# Antibody design against a DUF4926 domain-containing protein

The target is a DUF4926 domain-containing protein from Spirochaetia: MALQPGDEKTLNRPTFLHEGVFVIQGTLVRVVEVADGGDEVVVEYTDKEGFPHYIKGIRPEELK

The starting antibody Fv, numbered sequentially along each chain: VH: EVQLVESGGGLVQPGGSLRLSCAASGFTSDDYEMSWVRQAPGKGLEWVASISSNDGTTDYADSVKGRFTISADTSKNTAYLQMNSLRAEDTAVYYCARADQGPPPKLLWGQGTLVTVSS VL: DIQMTQSPSSLSASVGDRVTITCRASQDIRDELAWYQQKPGKAPKLLIYSADSLQSGVPSRFSGSGSGTDFTLTISSLQPEDFATYYCQQDKSNPRTFGQGTKVEIK

Modelled complex:
């Protein structure tokens, strides 16, 4: 299934620290950019204070 | 103020079972991960298991798969590690850890509980 | 599984020394590496995440570098409170794995 901007997914990878936030396994994210070839995407998640964060280099298999 | 309180360690014979608890208090986030990391006497750290509050996903080290089960009771803010078919090599201090999403992010560790598996 | 190999296993140093510890992953982990400090009888403390990002509250004398398979933790001027054991951990994939540790001792 090809990812496209606007898709809502959940992260399916180990919890990690990004931009001062622990991004927990199962976090809801939105695809905002698809890299050339579709091998990587940029996703957005919104922290509990309402600020958006962008994670580059997410691979399709890390989304479900 | 945030706290993790571990319990359930002790002496057990090979083949026996033990259940560790990790009770969290003072945390305000609904998005977190609980995990167990162990350290055999005089040895390094070994990640054992984790569970996500978001989707309940669990993961295990190969050395404990099929024998250990991590679980959580979100109403009690407590994670558990059920350890079955214990072996001498499971002897270690077991730490629980909790990572809260934030901001601000919080990563806390318990003080550790000793599990000794010996005849 | 991804194996993490630290070097050296131990080192002796004096206050004020520059200390360098290396960590090698058995496969590419991009920048998904953390450094922890552990003192005897205590739980580990996170120092560095994402290979080179300093955790809040950690002194600026600690720094990390590297990507792919080769990573370095540097303490620019060793202080008395830095005598401890240091571990790297990859968090790219489960099972997450630690290096075997590097003990930093008083010379």
């Amino acid at each position: 299934m090809a990812l496209q901007p606007g898709d809502e997914k959940t992260l399916n990878r180990p919890t990690f620290l990004h931009e001062g936030v622990f991004v927990i396994q199962g976090t809801l994210v939105r695809v905002v950019e698809v890299a050339d070839g579709g091998d990587e995407v940029v996703v957005e998640y919104t922290d509990k204070e309402g600020f958006p964060h962008y994670i580059k280099g997410i691979r399709p298999e890390e989304l479900k | 103020e945030v706290q993790l309180v571990e319990s359930g360690g002790g002496l057990v014979q090979p083949g026996g079972s033990l259940r560790l608890s990790c009770a969290a208090s003072g945390f305000t986030s609904d998005d977190y991960e609980m995990s167990w990391v162990r350290q055999a006497p005089g040895k390094g750290l070994e990640w054992v298991a984790s569970i996500s509050s978001n989707d309940g996903t669990t993961d295990y080290a190969d050395s404990v798969k099929g024998r250990f089960t991590i679980s959580a009771d979100t109403s009690k803010n407590t994670a558990y590690l059920q350890m079955n078919s214990l072996r001498a090599e499971d002897t270690a201090v077991y730490y629980c850890a909790r990572a809260d999403q934030g901001p601000p992010p919080k990563l806390l560790w318990g003080q550790g509980t000793l599990v000794t598996v010996s005849s | 599984d991804i194996q993490m190999t630290q070097s050296p296993s131990s080192l002796s140093a004096s206050v004020g020394d520059r200390v360098t510890i290396t960590c090698r992953a058995s496969q590419d982990i991009r920048d998904e590496l953390a450094w922890y400090q552990q003192k005897p009888g205590k739980a580990p403390k996170l120092l560095i995440y994402s290979a080179d990002s300093l955790q809040s509250g950690v002194p600026s004398r600690f720094s990390g570098s590297g990507s792919g398979t080769d990573f370095t933790l540097t303490i620019s001027s060793l202080q008395p409170e830095d005598f401890a054991t240091y571990y790297c951990q990859q968090d790219k994939s489960n099972p997450r794995t630690f290096g075997q540790g590097t003990k930093v001792e008083i010379k």

All structures here are computed, and the effects on binding are predictions that no experiment has tested.

## Design 1

Is heavy-chain T57S/P105N predicted to harm or help the complex with the target?

It helps, and this becomes the working design. In CDR-H3, Asn105 keeps proline's contacts with target Leu17, Gly20 and Phe22, adds Val21, and hydrogen-bonds to the Gly20 backbone, something proline has no donor for. In CDR-H2, Ser57 hydrogen-bonds to target Gln25, which threonine only rested against. Heavy-chain Asp59 also bonds to Gln25, while Asn54 and Asp55 stop doing so. Either replacement could account for the gain.

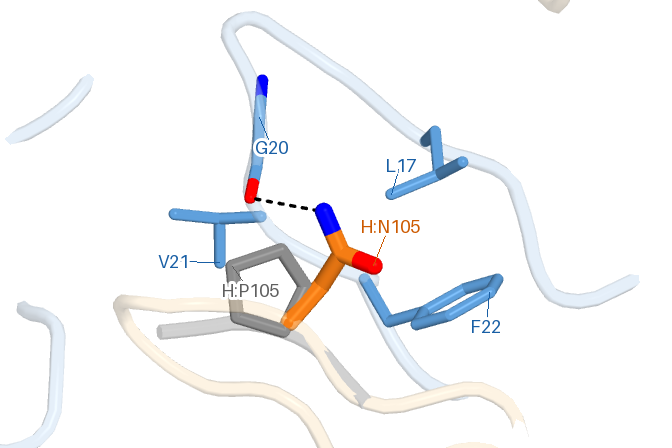
Heavy-chain P105N, with the old side chain gray, the new one orange, and target Leu17, Gly20, Val21 and Phe22 blue. Throughout, dashed lines are the polar contacts of just the one model drawn; the text counts only contacts that most of the models share.

## Design 2

Is predicted binding enhanced by heavy-chain E33H with light-chain K92W?

No, it is greatly diminished. Heavy-chain His33 keeps glutamate's hydrogen bond to target Thr15, and light-chain Trp92 reaches target Arg59 from a previously marginal position. However, heavy-chain Ser57 and Asp59 lose their bonds to target Gln25, which may contribute to the drop.

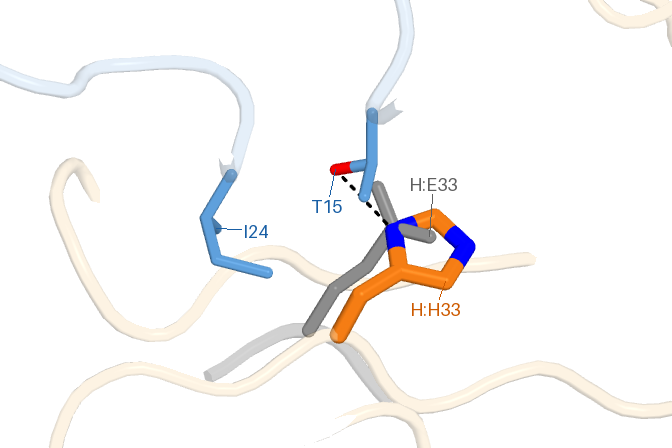
Heavy-chain E33H beside target Thr15 and Ile24.

## Design 3

Would heavy-chain Y32M with light-chain R96I bind more weakly than the working design, or more strongly?

Far more weakly, by prediction. Originally, heavy-chain Tyr32 grazes target Ile24 and light-chain Arg96 lies against target Pro14. The variant cannot be placed reliably on the target, so there are no new contacts to explain the loss.

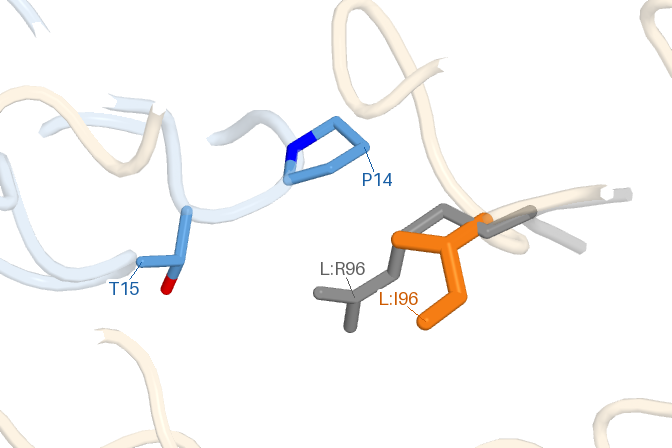
Light-chain R96I, overlaid on the earlier design's pose, near target Pro14 and Thr15.

## Design 4

Is heavy-chain N105M with light-chain N94V harmful or helpful to the modelled complex?

Very harmful. Heavy-chain Met105 touches the same residues as asparagine but cannot donate its side-chain hydrogen bond to the target Gly20 backbone. Light-chain Val94 retains the contact with target Pro14, while heavy-chain Asp59 loses its bond to target Gln25. Both replacements exchange an amide for a hydrophobic group, suggesting that polarity matters at one site or both.

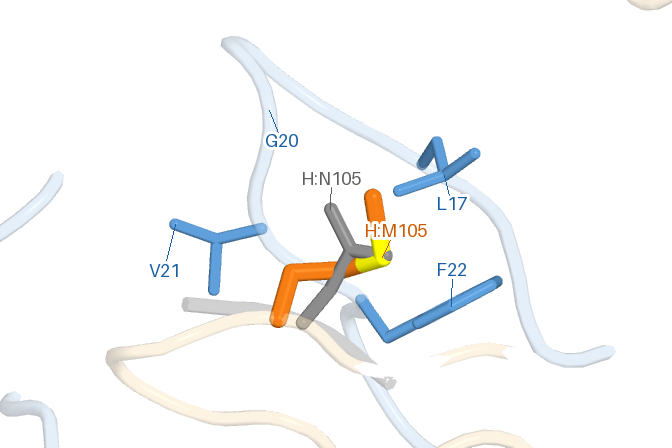
Heavy-chain N105M among target Leu17, Gly20, Val21 and Phe22.

## Design 5

Does heavy-chain N54T with light-chain S93Y enhance computed binding?

No, it is essentially unaltered. Heavy-chain Thr54 stays against target Gly26 but gives up asparagine's Ile24 contact and Thr27 hydrogen bond. Light-chain Tyr93, like serine, only brushes target Pro14. The lost contacts may be dispensable, or offset by changes elsewhere. Neither replacement is kept.

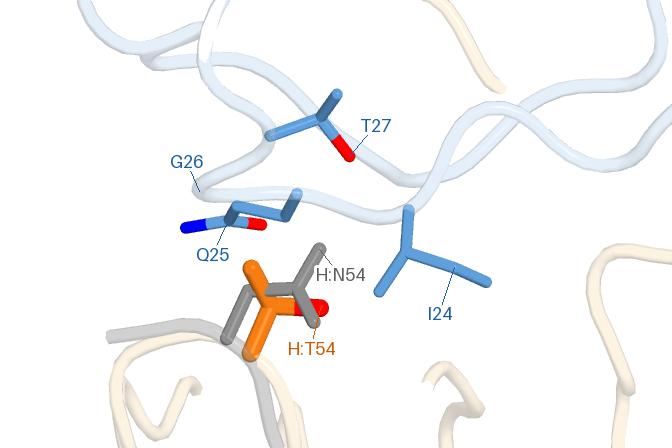
Heavy-chain N54T alongside target Ile24 through Thr27.

## Design 6

Should we expect weaker or stronger binding from heavy-chain N54Q with light-chain E32Y?

Stronger is the prediction, and both join the working design. Light-chain Glu32 paired with target Arg13 but sat near the like-charged Glu62. Neutral Tyr32 lies against both and hydrogen-bonds to Glu62, while light-chain Asp91 takes up a salt bridge with Arg13. Heavy-chain Gln54 contacts target Ile24, Gly26 and Thr27, here without asparagine's hydrogen bond. Relief of repulsion is a plausible cause, though the replacements are not separated.

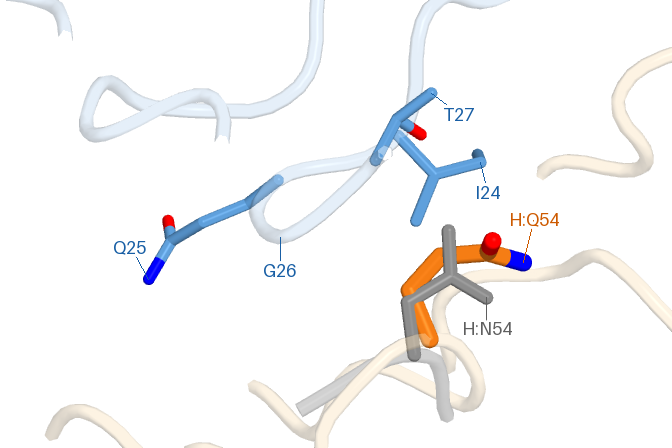
Heavy-chain N54Q alongside target Ile24 through Thr27.

## Design 7

Does light-chain D91Y harm or help the predicted complex?

Neither; it is roughly neutral and is not kept. Tyr91 preserves the backbone hydrogen bond to target Arg13 and trades the salt bridge for contact with target Phe16. The aromatic contact may make up for the lost charge pair.

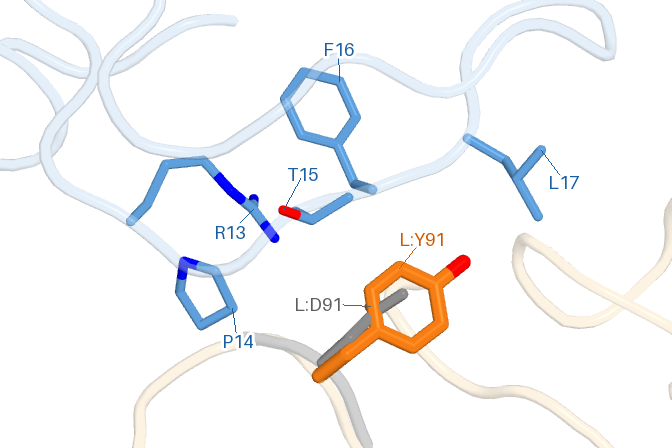
Light-chain D91Y with target Arg13 through Leu17.

## Design 8

Is modelled binding enhanced by heavy-chain S29Y with light-chain Y49L?

No, it is diminished. Heavy-chain Tyr29 meets target Lys48 more fully than serine, and light-chain Leu49, in the framework, adds target Phe22 to tyrosine's Leu17 contact. But light-chain Arg30 and Tyr32 lose their bonds to target Glu62, possibly outweighing these local gains.

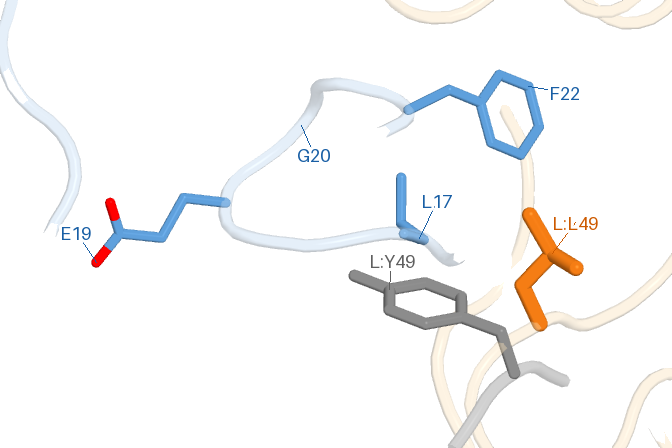
Light-chain Y49L near target Leu17, Glu19, Gly20 and Phe22.

## Design 9

Would heavy-chain A99I with light-chain S93Y weaken or strengthen binding?

Probably neither; the prediction is roughly equal, and the working design stands. Heavy-chain Ile99 extends alanine's contact with target Phe22 to Thr15 and Ile24, while light-chain Tyr93 remains peripheral. Heavy-chain Glu33 loses target Ile24 and Ser57 its bond to target Gln25, perhaps cancelling the extra packing.

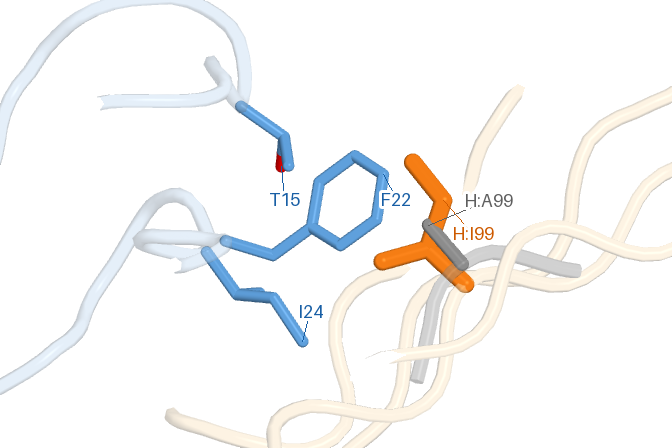
Heavy-chain A99I amid target Thr15, Phe22 and Ile24.

## Design 10

Is light-chain Y49R/S93L expected to be harmful or helpful to the complex?

Harmful. Arg49 keeps the contact with target Leu17 and adds a hydrogen bond to the Thr15 backbone, while Leu93 scarcely reaches target Pro14. The cost may lie at light-chain Asp91, which loses both its backbone hydrogen bond and its salt bridge to target Arg13.

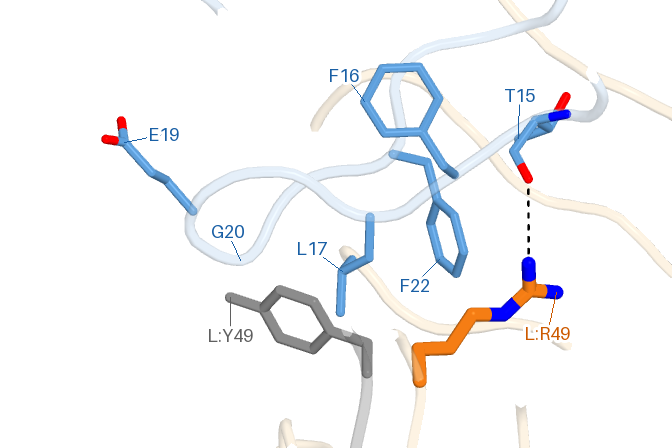
Light-chain Y49R near target Thr15, Leu17, Gly20 and Phe22.

## Design 11

Does heavy-chain P103R enhance predicted binding?

No, it is about the same, and proline stays. Pro103 rests against target Val21, Asp47 and Glu49, whereas arginine merely skims Gly20 through Phe22 and pairs with neither acid. A new salt bridge from heavy-chain Asp30 to target Lys48 may compensate.

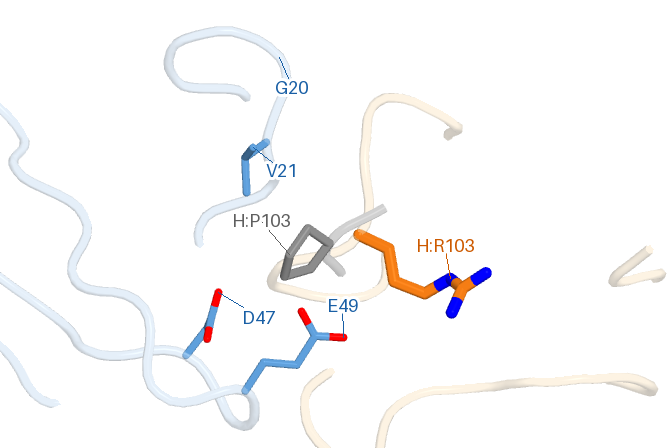
Heavy-chain P103R with target Gly20, Val21, Asp47 and Glu49.

## Design 12

Would heavy-chain D31W bind more weakly than the working design, or more strongly?

More strongly, as modelled, and it is carried forward. In CDR-H1, Asp31 formed a salt bridge with target Lys48; tryptophan's broad ring instead covers Thr27, Asp47 and Lys48. Heavy-chain Asp30 takes over the salt bridge, and heavy-chain Gln101 gains hydrogen bonds to target Tyr45 and the Phe22 backbone. This single replacement seems to add packing without sacrificing charge pairing.

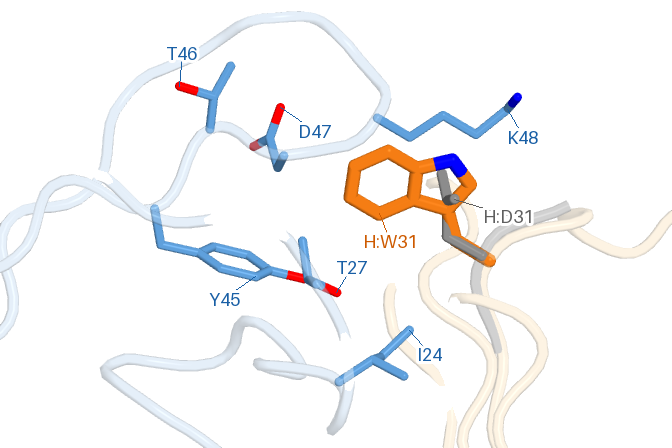
Heavy-chain D31W beside target Ile24, Thr27 and Tyr45 through Lys48.

## Design 13

Is light-chain Y32A harmful or helpful to the computed complex?

Harmful. Alanine hardly reaches target Arg13 and loses tyrosine's packing and hydrogen bond with Glu62. Heavy-chain Trp31 also loses contact with target Asp47 and Lys48. This lone replacement suggests that tyrosine contributes more than the absence of a negative charge.

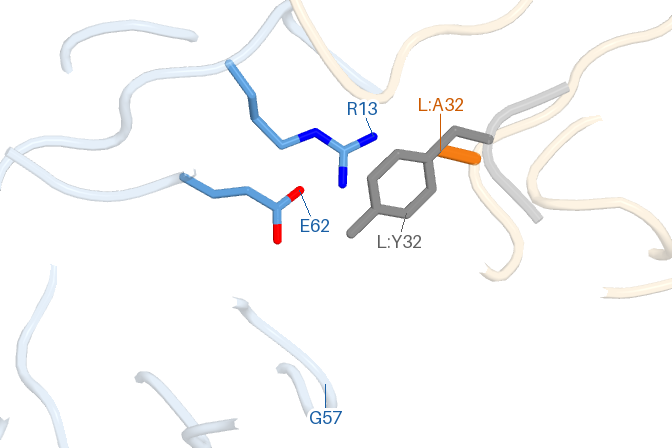
Light-chain Y32A near target Arg13, Gly57 and Glu62.

## Design 14

Is binding predicted to be enhanced by heavy-chain Y32I/K106G?

No, diminished. Before and after, position 32 only grazes target Ile24 and position 106 target Phe22, so direct contacts explain little. Heavy-chain Asp30 and Gln101 lose the bonds gained in design 12, hinting that one or both replaced residues support the loops' shape.

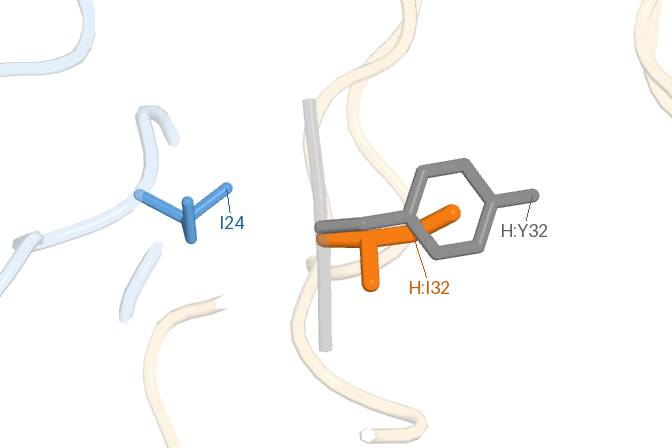
Heavy-chain Y32I beside target Ile24.

## Design 15

Would heavy-chain A99R make binding weaker or stronger?

Much weaker, by prediction. Arg99 still touches target Phe22, but heavy-chain Glu33 loses its packing against target Thr15, heavy-chain Gln101 a bond to the Phe22 backbone, and light-chain Arg30 its salt bridge with target Glu40. Since isoleucine is tolerated in design 9, arginine's charge or length probably suits this largely nonpolar spot poorly.

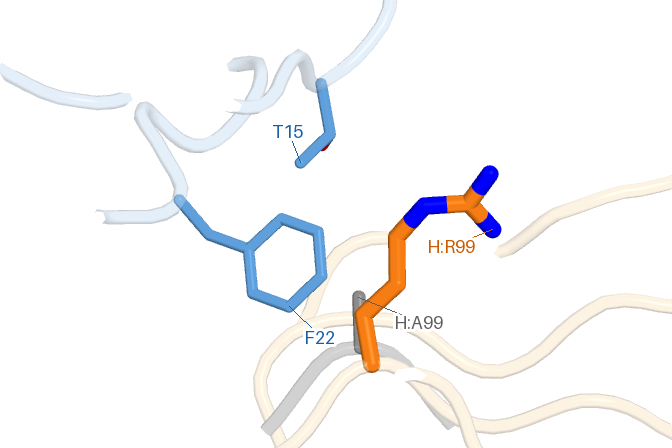
Heavy-chain A99R beside target Thr15 and Phe22.

## What the target wants

Design 12 is the best overall, with far better predicted binding than the start. It carries heavy-chain D31W/N54Q/T57S/P105N and light-chain E32Y: VH: EVQLVESGGGLVQPGGSLRLSCAASGFTSDWYEMSWVRQAPGKGLEWVASISSQDGSTDYADSVKGRFTISADTSKNTAYLQMNSLRAEDTAVYYCARADQGPPNKLLWGQGTLVTVSS VL: DIQMTQSPSSLSASVGDRVTITCRASQDIRDYLAWYQQKPGKAPKLLIYSADSLQSGVPSRFSGSGSGTDFTLTISSLQPEDFATYYCQQDKSNPRTFGQGTKVEIK

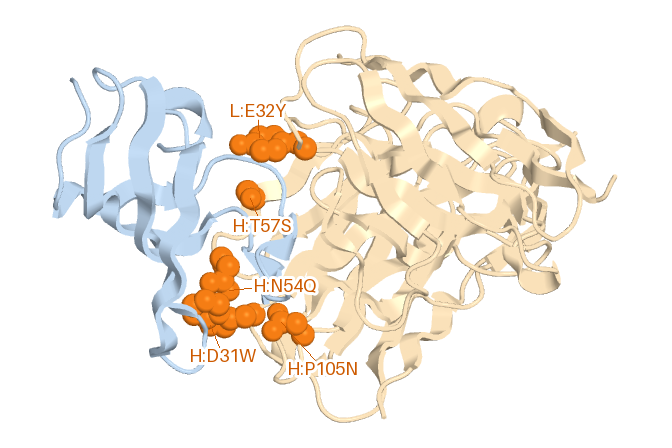
The final complex, with the target pale blue, the binder pale orange and the changed side chains as orange spheres.

On the heavy chain, the predictions favor a broad aromatic at 31 against target Lys48, with an acid at 30 to pair the charge. Around target Phe22, they favor a nonpolar residue at 99 and amides at 101 and 105 that can bond to the target backbone. Polar residues at 52, 54, 57 and 59 serve target Gln25 and Thr27. The evidence for 54, 57 and 105 comes only from paired replacements.

On the light chain, they favor tyrosine at 32 against target Arg13 and Glu62, supported by salt bridges from the binder's Asp91 and Arg30.

They argue against arginine at heavy-chain 99 and alanine at light-chain 32. Less certainly, they discourage disturbing heavy-chain Tyr32 and Glu33 or light-chain Tyr49 and Arg96. Added bulk tends to bring no predicted gain when existing hydrogen bonds are lost with it.